# Editing a minibinder against a Streptomyces NUDIX hydrolase

The starting design is a 79-residue minibinder that rests its third and fourth helices against a mostly helical patch of a NUDIX hydrolase from Streptomyces.

Target sequence: MPTVAPAAPVVRARAPYENWRPPIIGVTVLVPVGADELLTADATDCGCLVLPTGAVEEGQTPEQAAQFVLPGAHNGLPVLRRVAVDQVQMRRRKVITHLVVTSPLTHEDAAVLTYRDPRAVLRVLPTTRTIADLPERARARALLGLQALAIGVMAYVEDGTVQRVESVSAA

Starting design: MSKDEKILEKLLEALKKDPKILKKLKKKSKKDPEVTVKYTFQENSQNMNITPEQLERIFKILGLDPEEYVKEIKKVLKK

The two are predicted to dock like this:
Amino acid sequence: MPTVAPAAPVVRARAPYENWRPPIIGVTVLVPVGADELLTADATDCGCLVLPTGAVEEGQTPEQAAQFVLPGAHNGLPVLRRVAVDQVQMRRRKVITHLVVTSPLTHEDAAVLTYRDPRAVLRVLPTTRTIADLPERARARALLGLQALAIGVMAYVEDGTVQRVESVSAA
Amino acid sequence: MSKDEKILEKLLEALKKDPKILKKLKKKSKKDPEVTVKYTFQENSQNMNITPEQLERIFKILGLDPEEYVKEIKKVLKK
């Protein structure tokens, strides 16, 4: 277990900017509700819809972190699988967002969820309306995540562009 | 054999045969969030090599009607 292949080629950081700070690792949670709706959060500080999101802490999987993004479910949030990993290069750090999806919830089950930020309001809205109203980056993630779910893949994304996909095994 | 699958097959074939269609959607998307959604959706579908059967499954998840979707794309391209 002590052998780890290095992922960060520090010696190759000769570009004008470097990854001077550790990456930010987050999770975004897609929660289908009923046949054609999606759980969102109405963030009061920006006056816009957002997808439920939170940090992935050291020692957590993205699936575990999702439980802390949307607590309140009686038997925990029914996370189905990861559907995408989106890597965005900022000036001095990478932002890595894991996208997980749940099994579809009933409206009753969605109603008992709370959001990690108690100032935001959770809303269940039609999926197409939600996607149209989300900010550009969140919109692209929602579309991609739902597409990847439907076709049984995990998508690997860099700066908003799909680089490759992997088929998800049935097991 | 699905009616919806056949509609989506024709859409995918048309987009493959004429790359100008997707470029036109991209241009029109700058003014209209609804067109942006359609452009992004189709670009992702090409990048992931989505089949008509898979596209039908996506449409079910999104709650989209293939006939209405194709009508809307044609309407956008007419302008």
């Amino acid at each position: 277990m002590p052998t780890v292949a290095p992922a960060a080629p520090v010696v190759r950081a000769r570009a004008p900017y470097e990854n001077w700070r550790p990456p930010i690792i987050g999770v975004t949670v897609l929660v289908p509700v009923g046949a054609d709706e999606l759980l969102t959060a109405d963030a009061t500080d920006c006056g816009c819809l957002v997808l439920p999101t939170g940090a992935v802490e050291e020692g957590q999987t993205p699936e575990q972190a999702a439980q802390f993004v949307l607590p309140g479910a009686h038997n925990g949030l029914p996370v189905l699988r990861r559907v995408a990993v989106d890597q965005v290069q900022m000036r001095r750090r990478k932002v890595i967002t894991h996208l997980v999806v749940t099994s579809p919830l009933t409206h009753e089950d969605a109603a008992v969820l709370t959001y990690r930020d108690p100032r935001a309001v959770l809303r269940v809205l039609p999926t197409t309306r939600t996607i149209a109203d989300l900010p550009e980056r969140a919109r692209a993630r929602a579309l991609l995540g739902l597409q990847a779910l439907a076709i049984g893949v995990m998508a690997y994304v860099e700066d908003g562009t799909v680089q490759r996909v992997e088929s998800v095994s049935a097991a | 054999m699905s009616k919806d699958e056949k509609i989506l097959e024709k859409l995918l074939e048309a987009l493959k045969k004429d790359p100008k269609i997707l470029k036109k959607l991209k241009k029109k998307s700058k003014k209209d969030p609804e067109v942006t959604v359609k452009y992004t959706f189709q670009e992702n579908s090409q990048n992931m090599n989505i089949t008509p059967e898979q596209l039908e499954r996506i449409f079910k998840i999104l709650g989209l009607d293939p006939e209405e979707y194709v009508k809307e794309i044609k309407k956008v391209l007419k302008k």

From binder helix 3, N44, S45 and the backbone of F41 hydrogen-bond to target Q147. Helix 4 lies over target L146, A150 and I151. All structures and binding effects here are computed, and none is measured. Each step edits the reference, the best binder so far, and only favored edits carry forward.

## Step 1: N44→L

Binder N44 hydrogen-bonds to target Q147. What happens with leucine, similar in size but nonpolar?

Prediction: Computed binding goes down sharply, and no reliable pose emerges. Leucine's side chain cannot hydrogen-bond, which probably explains the loss.

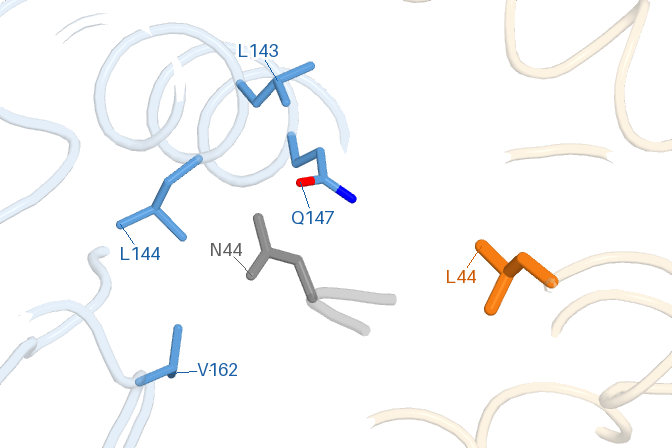
N44→L on the reference pose, with the old side chain gray, the new one orange, and target L143, L144, Q147 and V162 blue. These views use one predicted model apiece and draw its polar contacts as dashes; the text goes by what most predictions agree on, which may be fewer bonds.

## Step 2: N44→H

Can polar histidine take over from N44 as a partner for target Q147?

Prediction: Predicted binding is weaker, and the pose is uncertain. The penalty is milder than leucine's, perhaps because the ring keeps some hydrogen-bonding ability without matching asparagine's geometry.

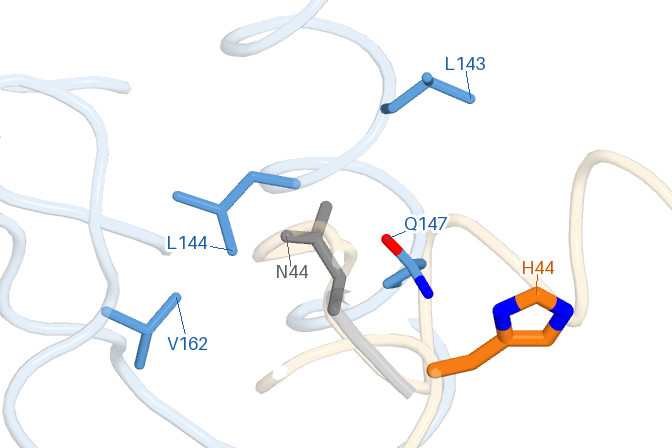
N44→H on the reference pose, near target L144 and Q147.

## Step 3: Q54→E

Q54, in binder helix 4, rests against target I151. How does similarly shaped, negatively charged glutamate fare?

Prediction: The calculation strongly disfavors it and cannot place the binder reliably. A charge may be costly beside nonpolar I151.

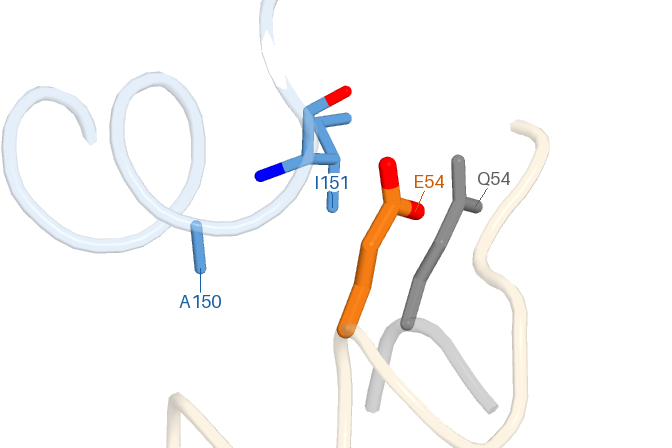
Q54→E on the reference pose, near target A150 and I151.

## Step 4: N44→I + L64→K

N44 bonds to target Q147, while binder loop residue L64 touches target T128. What if the first turns nonpolar and the second charged?

Prediction: Computed binding falls steeply, with no dependable pose. Losing the hydrogen bond could suffice, though lysine's share is unknown.

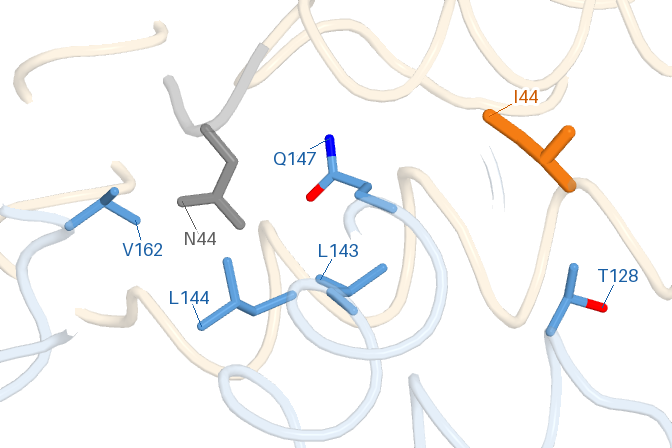
N44→I on the reference pose, with target T128, L144 and Q147.

## Step 5: N44→G

Glycine removes the side chain with which N44 reaches target Q147. What follows?

Prediction: Predicted binding is much weaker, and the placement is unclear. Besides giving up the bond, flexible glycine may loosen helix 3.

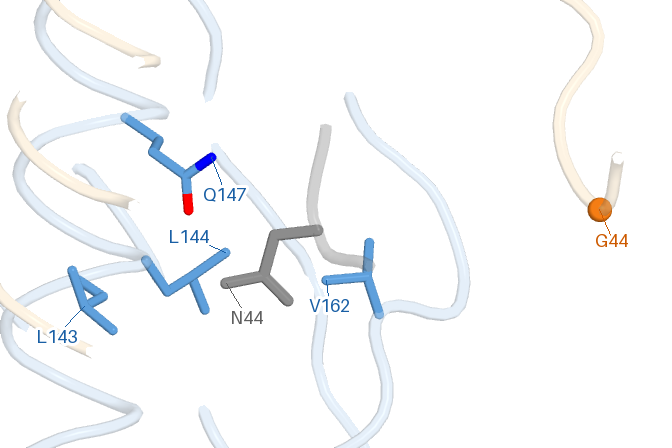
N44→G on the reference pose, near target L144 and Q147.

## Step 6: P33→W

P33, in binder helix 3, only grazes target A132 and R139. What does a large tryptophan do here?

Prediction: The calculation disfavors it. There is no trustworthy pose to show why, though the ring may crowd this edge.

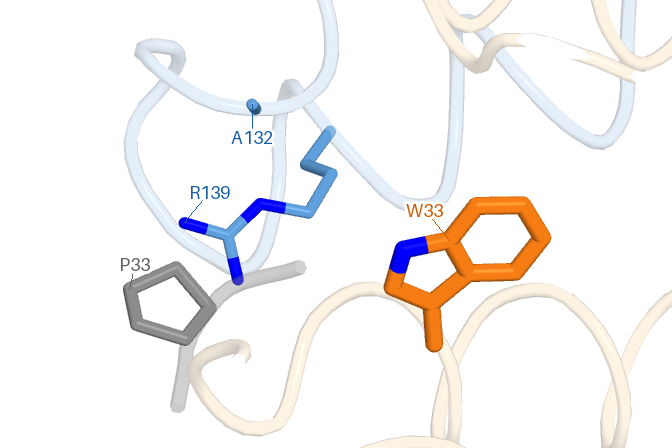
P33→W on the reference pose, near target A132 and R139.

## Step 7: I58→V

I58, in binder helix 4, sits against target Q147, A150 and I151. What comes of trimming one carbon?

Prediction: Computed binding goes up, and V58 enters the reference. Valine keeps the Q147 and A150 contacts and lets go of I151. Its smaller size may ease a tight fit.

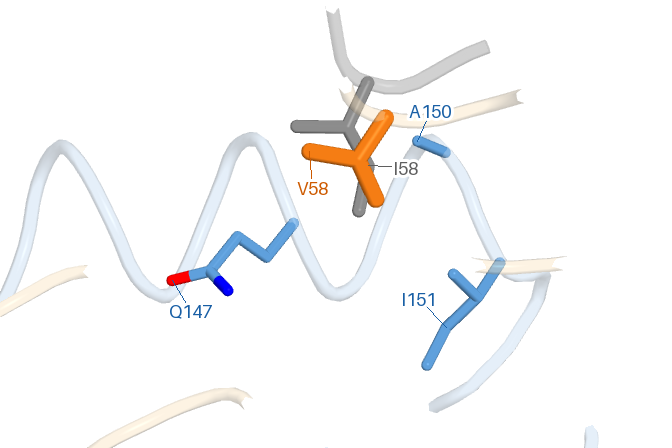
I58→V beside target Q147, A150 and I151.

## Step 8: V58→L + I61→M

V58 touches target Q147 and A150, and I61, a helical turn along, also meets A150. How do longer side chains fare?

Prediction: The calculation strongly disfavors the pair, leaving the pose unresolved. Crowding near A150 is plausible, but either edit could be responsible.

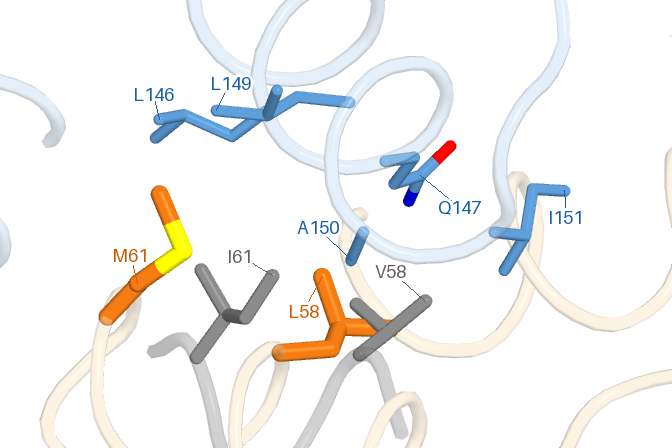
V58→L + I61→M beside target L146, Q147 and A150.

## Step 9: T36→S

T36, in binder helix 3, brushes target R139. Does removing its methyl group while keeping the hydroxyl matter?

Prediction: Predicted binding is stronger, so S36 joins V58 in the reference. Serine also only brushes R139, so the contacts do not explain the gain.

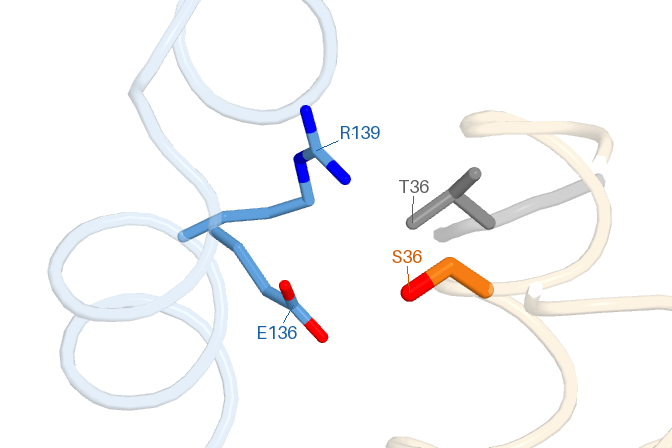
T36→S beside target E136 and R139.

## Step 10: K20→E + S45→M

K20, in binder helix 2, has no lasting target contact, while S45 hydrogen-bonds to target Q147. What do a charge reversal and a methionine bring?

Prediction: Computed binding drops a long way. E20 stays off the interface, M45 touches Q147 without the hydrogen bond, and binder N44 gains packing against Q147. The lost bond is the likelier cause, though the edits are not separated.

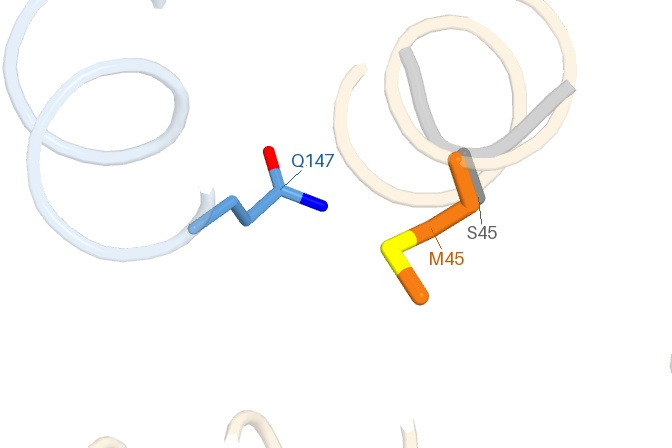
S45→M beside target Q147.

## Step 11: M48→H + L64→K

M48, in binder helix 3, nestles among target L144, Q147, I151 and V165, while L64 now just skims target T128. What if both become polar?

Prediction: Predicted binding is far weaker, without a reliable pose. Histidine may suit the largely nonpolar pocket poorly, but lysine could also contribute.

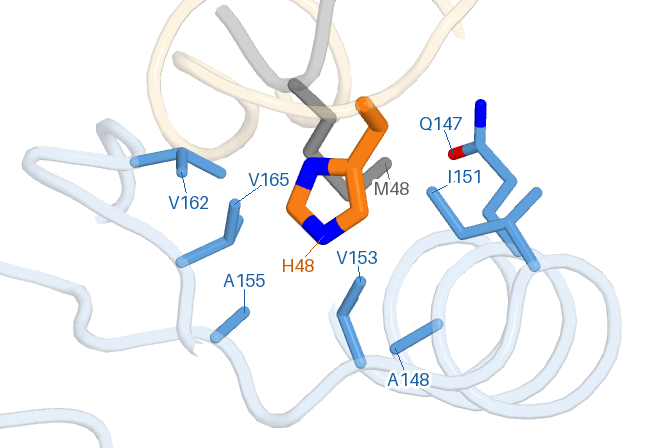
M48→H on the reference pose, near target Q147, I151 and V165.

## Step 12: P33→V + L62→F

P33 lightly touches target R139, and L62, in binder helix 4, leans on target L146. How do valine and phenylalanine compare?

Prediction: The calculation heavily disfavors them and settles on no clear pose. The aromatic ring may be too bulky, although replacing proline could matter too.

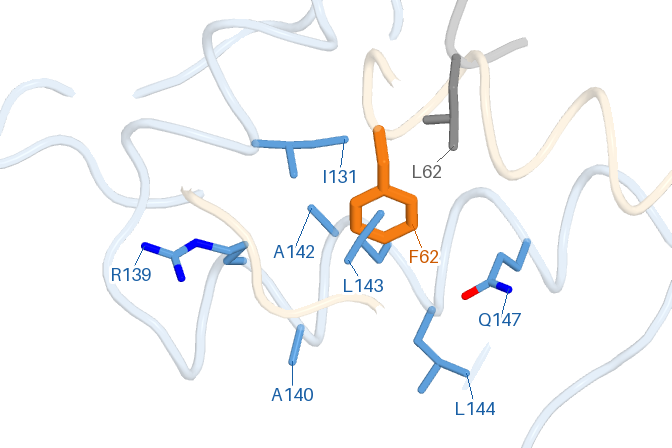
L62→F on the reference pose, with target I131, L143 and Q147.

## Step 13: Q54→L

Binder Q54 lies against target I151. What happens when leucine makes this contact wholly nonpolar?

Prediction: Computed binding goes far down, and the placement is uncertain. Since glutamate also loses, the neutral amide may matter in a way the I151 contact does not reveal.

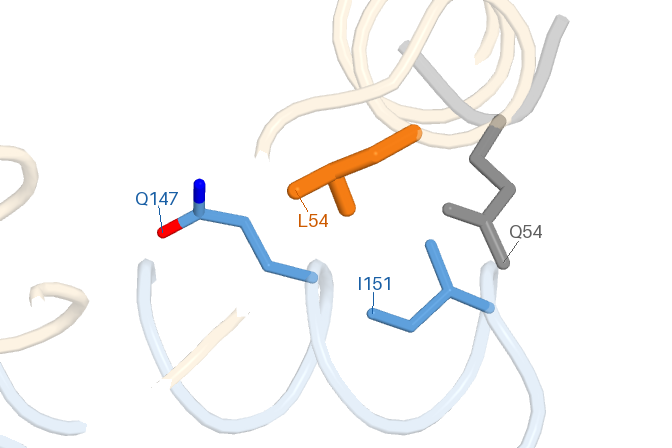
Q54→L on the reference pose, near target Q147 and I151.

## Step 14: F41→Y + N47→L

In binder helix 3, F41 meets target Q147 through packing and a backbone hydrogen bond, and N47 touches target V162. What if the first gains a hydroxyl and the second turns nonpolar?

Prediction: Predicted binding weakens greatly. With no dependable pose, neither the cause nor the responsible edit is clear.

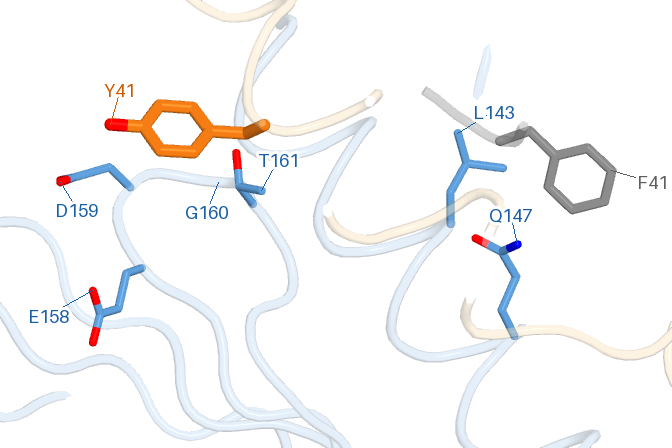
F41→Y on the reference pose, with target L143 and Q147.

## Step 15: M48→L + I61→Y

M48 contacts target L144, Q147, I151 and V165, while I61 meets target A150. How do a branched leucine and an aromatic tyrosine fare?

Prediction: The calculation favors the pair, and both join the reference. L48 keeps the nonpolar contacts but leaves Q147, and Y61 spreads across target L146, L149 and A150. Binder N44 gains contact with target L144, while binder R57 loses its hydrogen bond to the A150 backbone. Broader nonpolar packing may explain the gain, but neither edit can take sole credit.

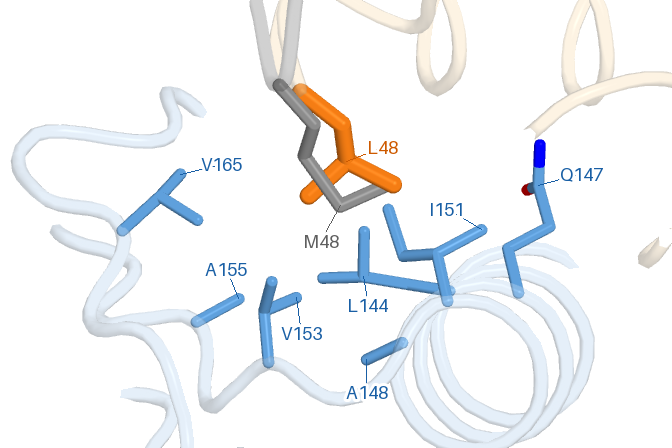
M48→L beside target L144, I151 and V165.

## Step 16: Y61→G

Binder Y61 covers target L146, L149 and A150. What happens without its side chain?

Prediction: Computed binding drops sharply, and no reliable pose remains. Glycine probably uncovers this patch and may destabilize helix 4.

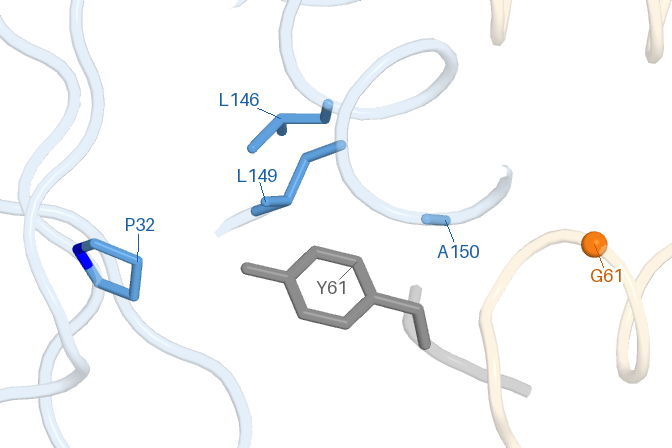
Y61→G on the reference pose, near target L146, L149 and A150.

## The resulting design

The best design comes from step 15 and carries T36→S + M48→L + I58→V + I61→Y. Its predicted binding is much stronger than the starting design's. Its interface is modelled with confidence and includes a hydrogen bond from binder S36 to target R139.

Final design: MSKDEKILEKLLEALKKDPKILKKLKKKSKKDPEVSVKYTFQENSQNLNITPEQLERVFKYLGLDPEEYVKEIKKVLKK

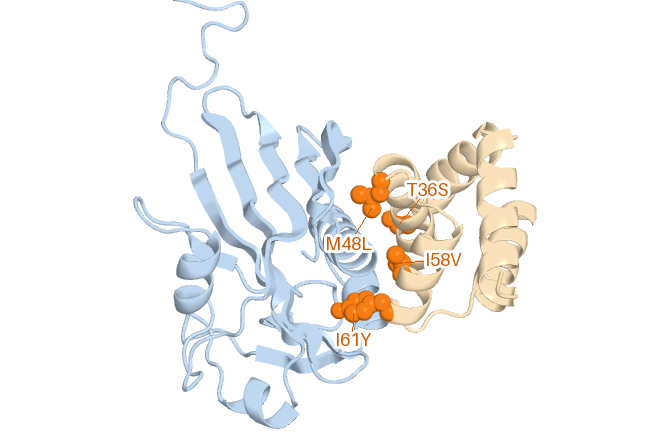
The final complex, with the target pale blue, the binder pale orange and side chains that differ from the start as orange spheres.

## What this target wants

The predictions favor compact polar partners for target Q147: asparagine at binder position 44 and serine at 45, supported by the backbone of F41. Around them, they favor nonpolar packing of the appropriate size. Binder L48 sits among target L144, I151 and V165, small V58 meets target A150, and broad Y61 covers target L146 and L149. At the edges, serine is preferred at binder position 36 and glutamine at 54.

The predictions argue against replacing binder N44, making Q54 acidic or nonpolar, and placing tryptophan at 33 or glycine at 61. Methionine at 45, histidine at 48, leucine at 58, phenylalanine at 62 and lysine at 64 also warrant caution, though they are disfavored only in paired edits.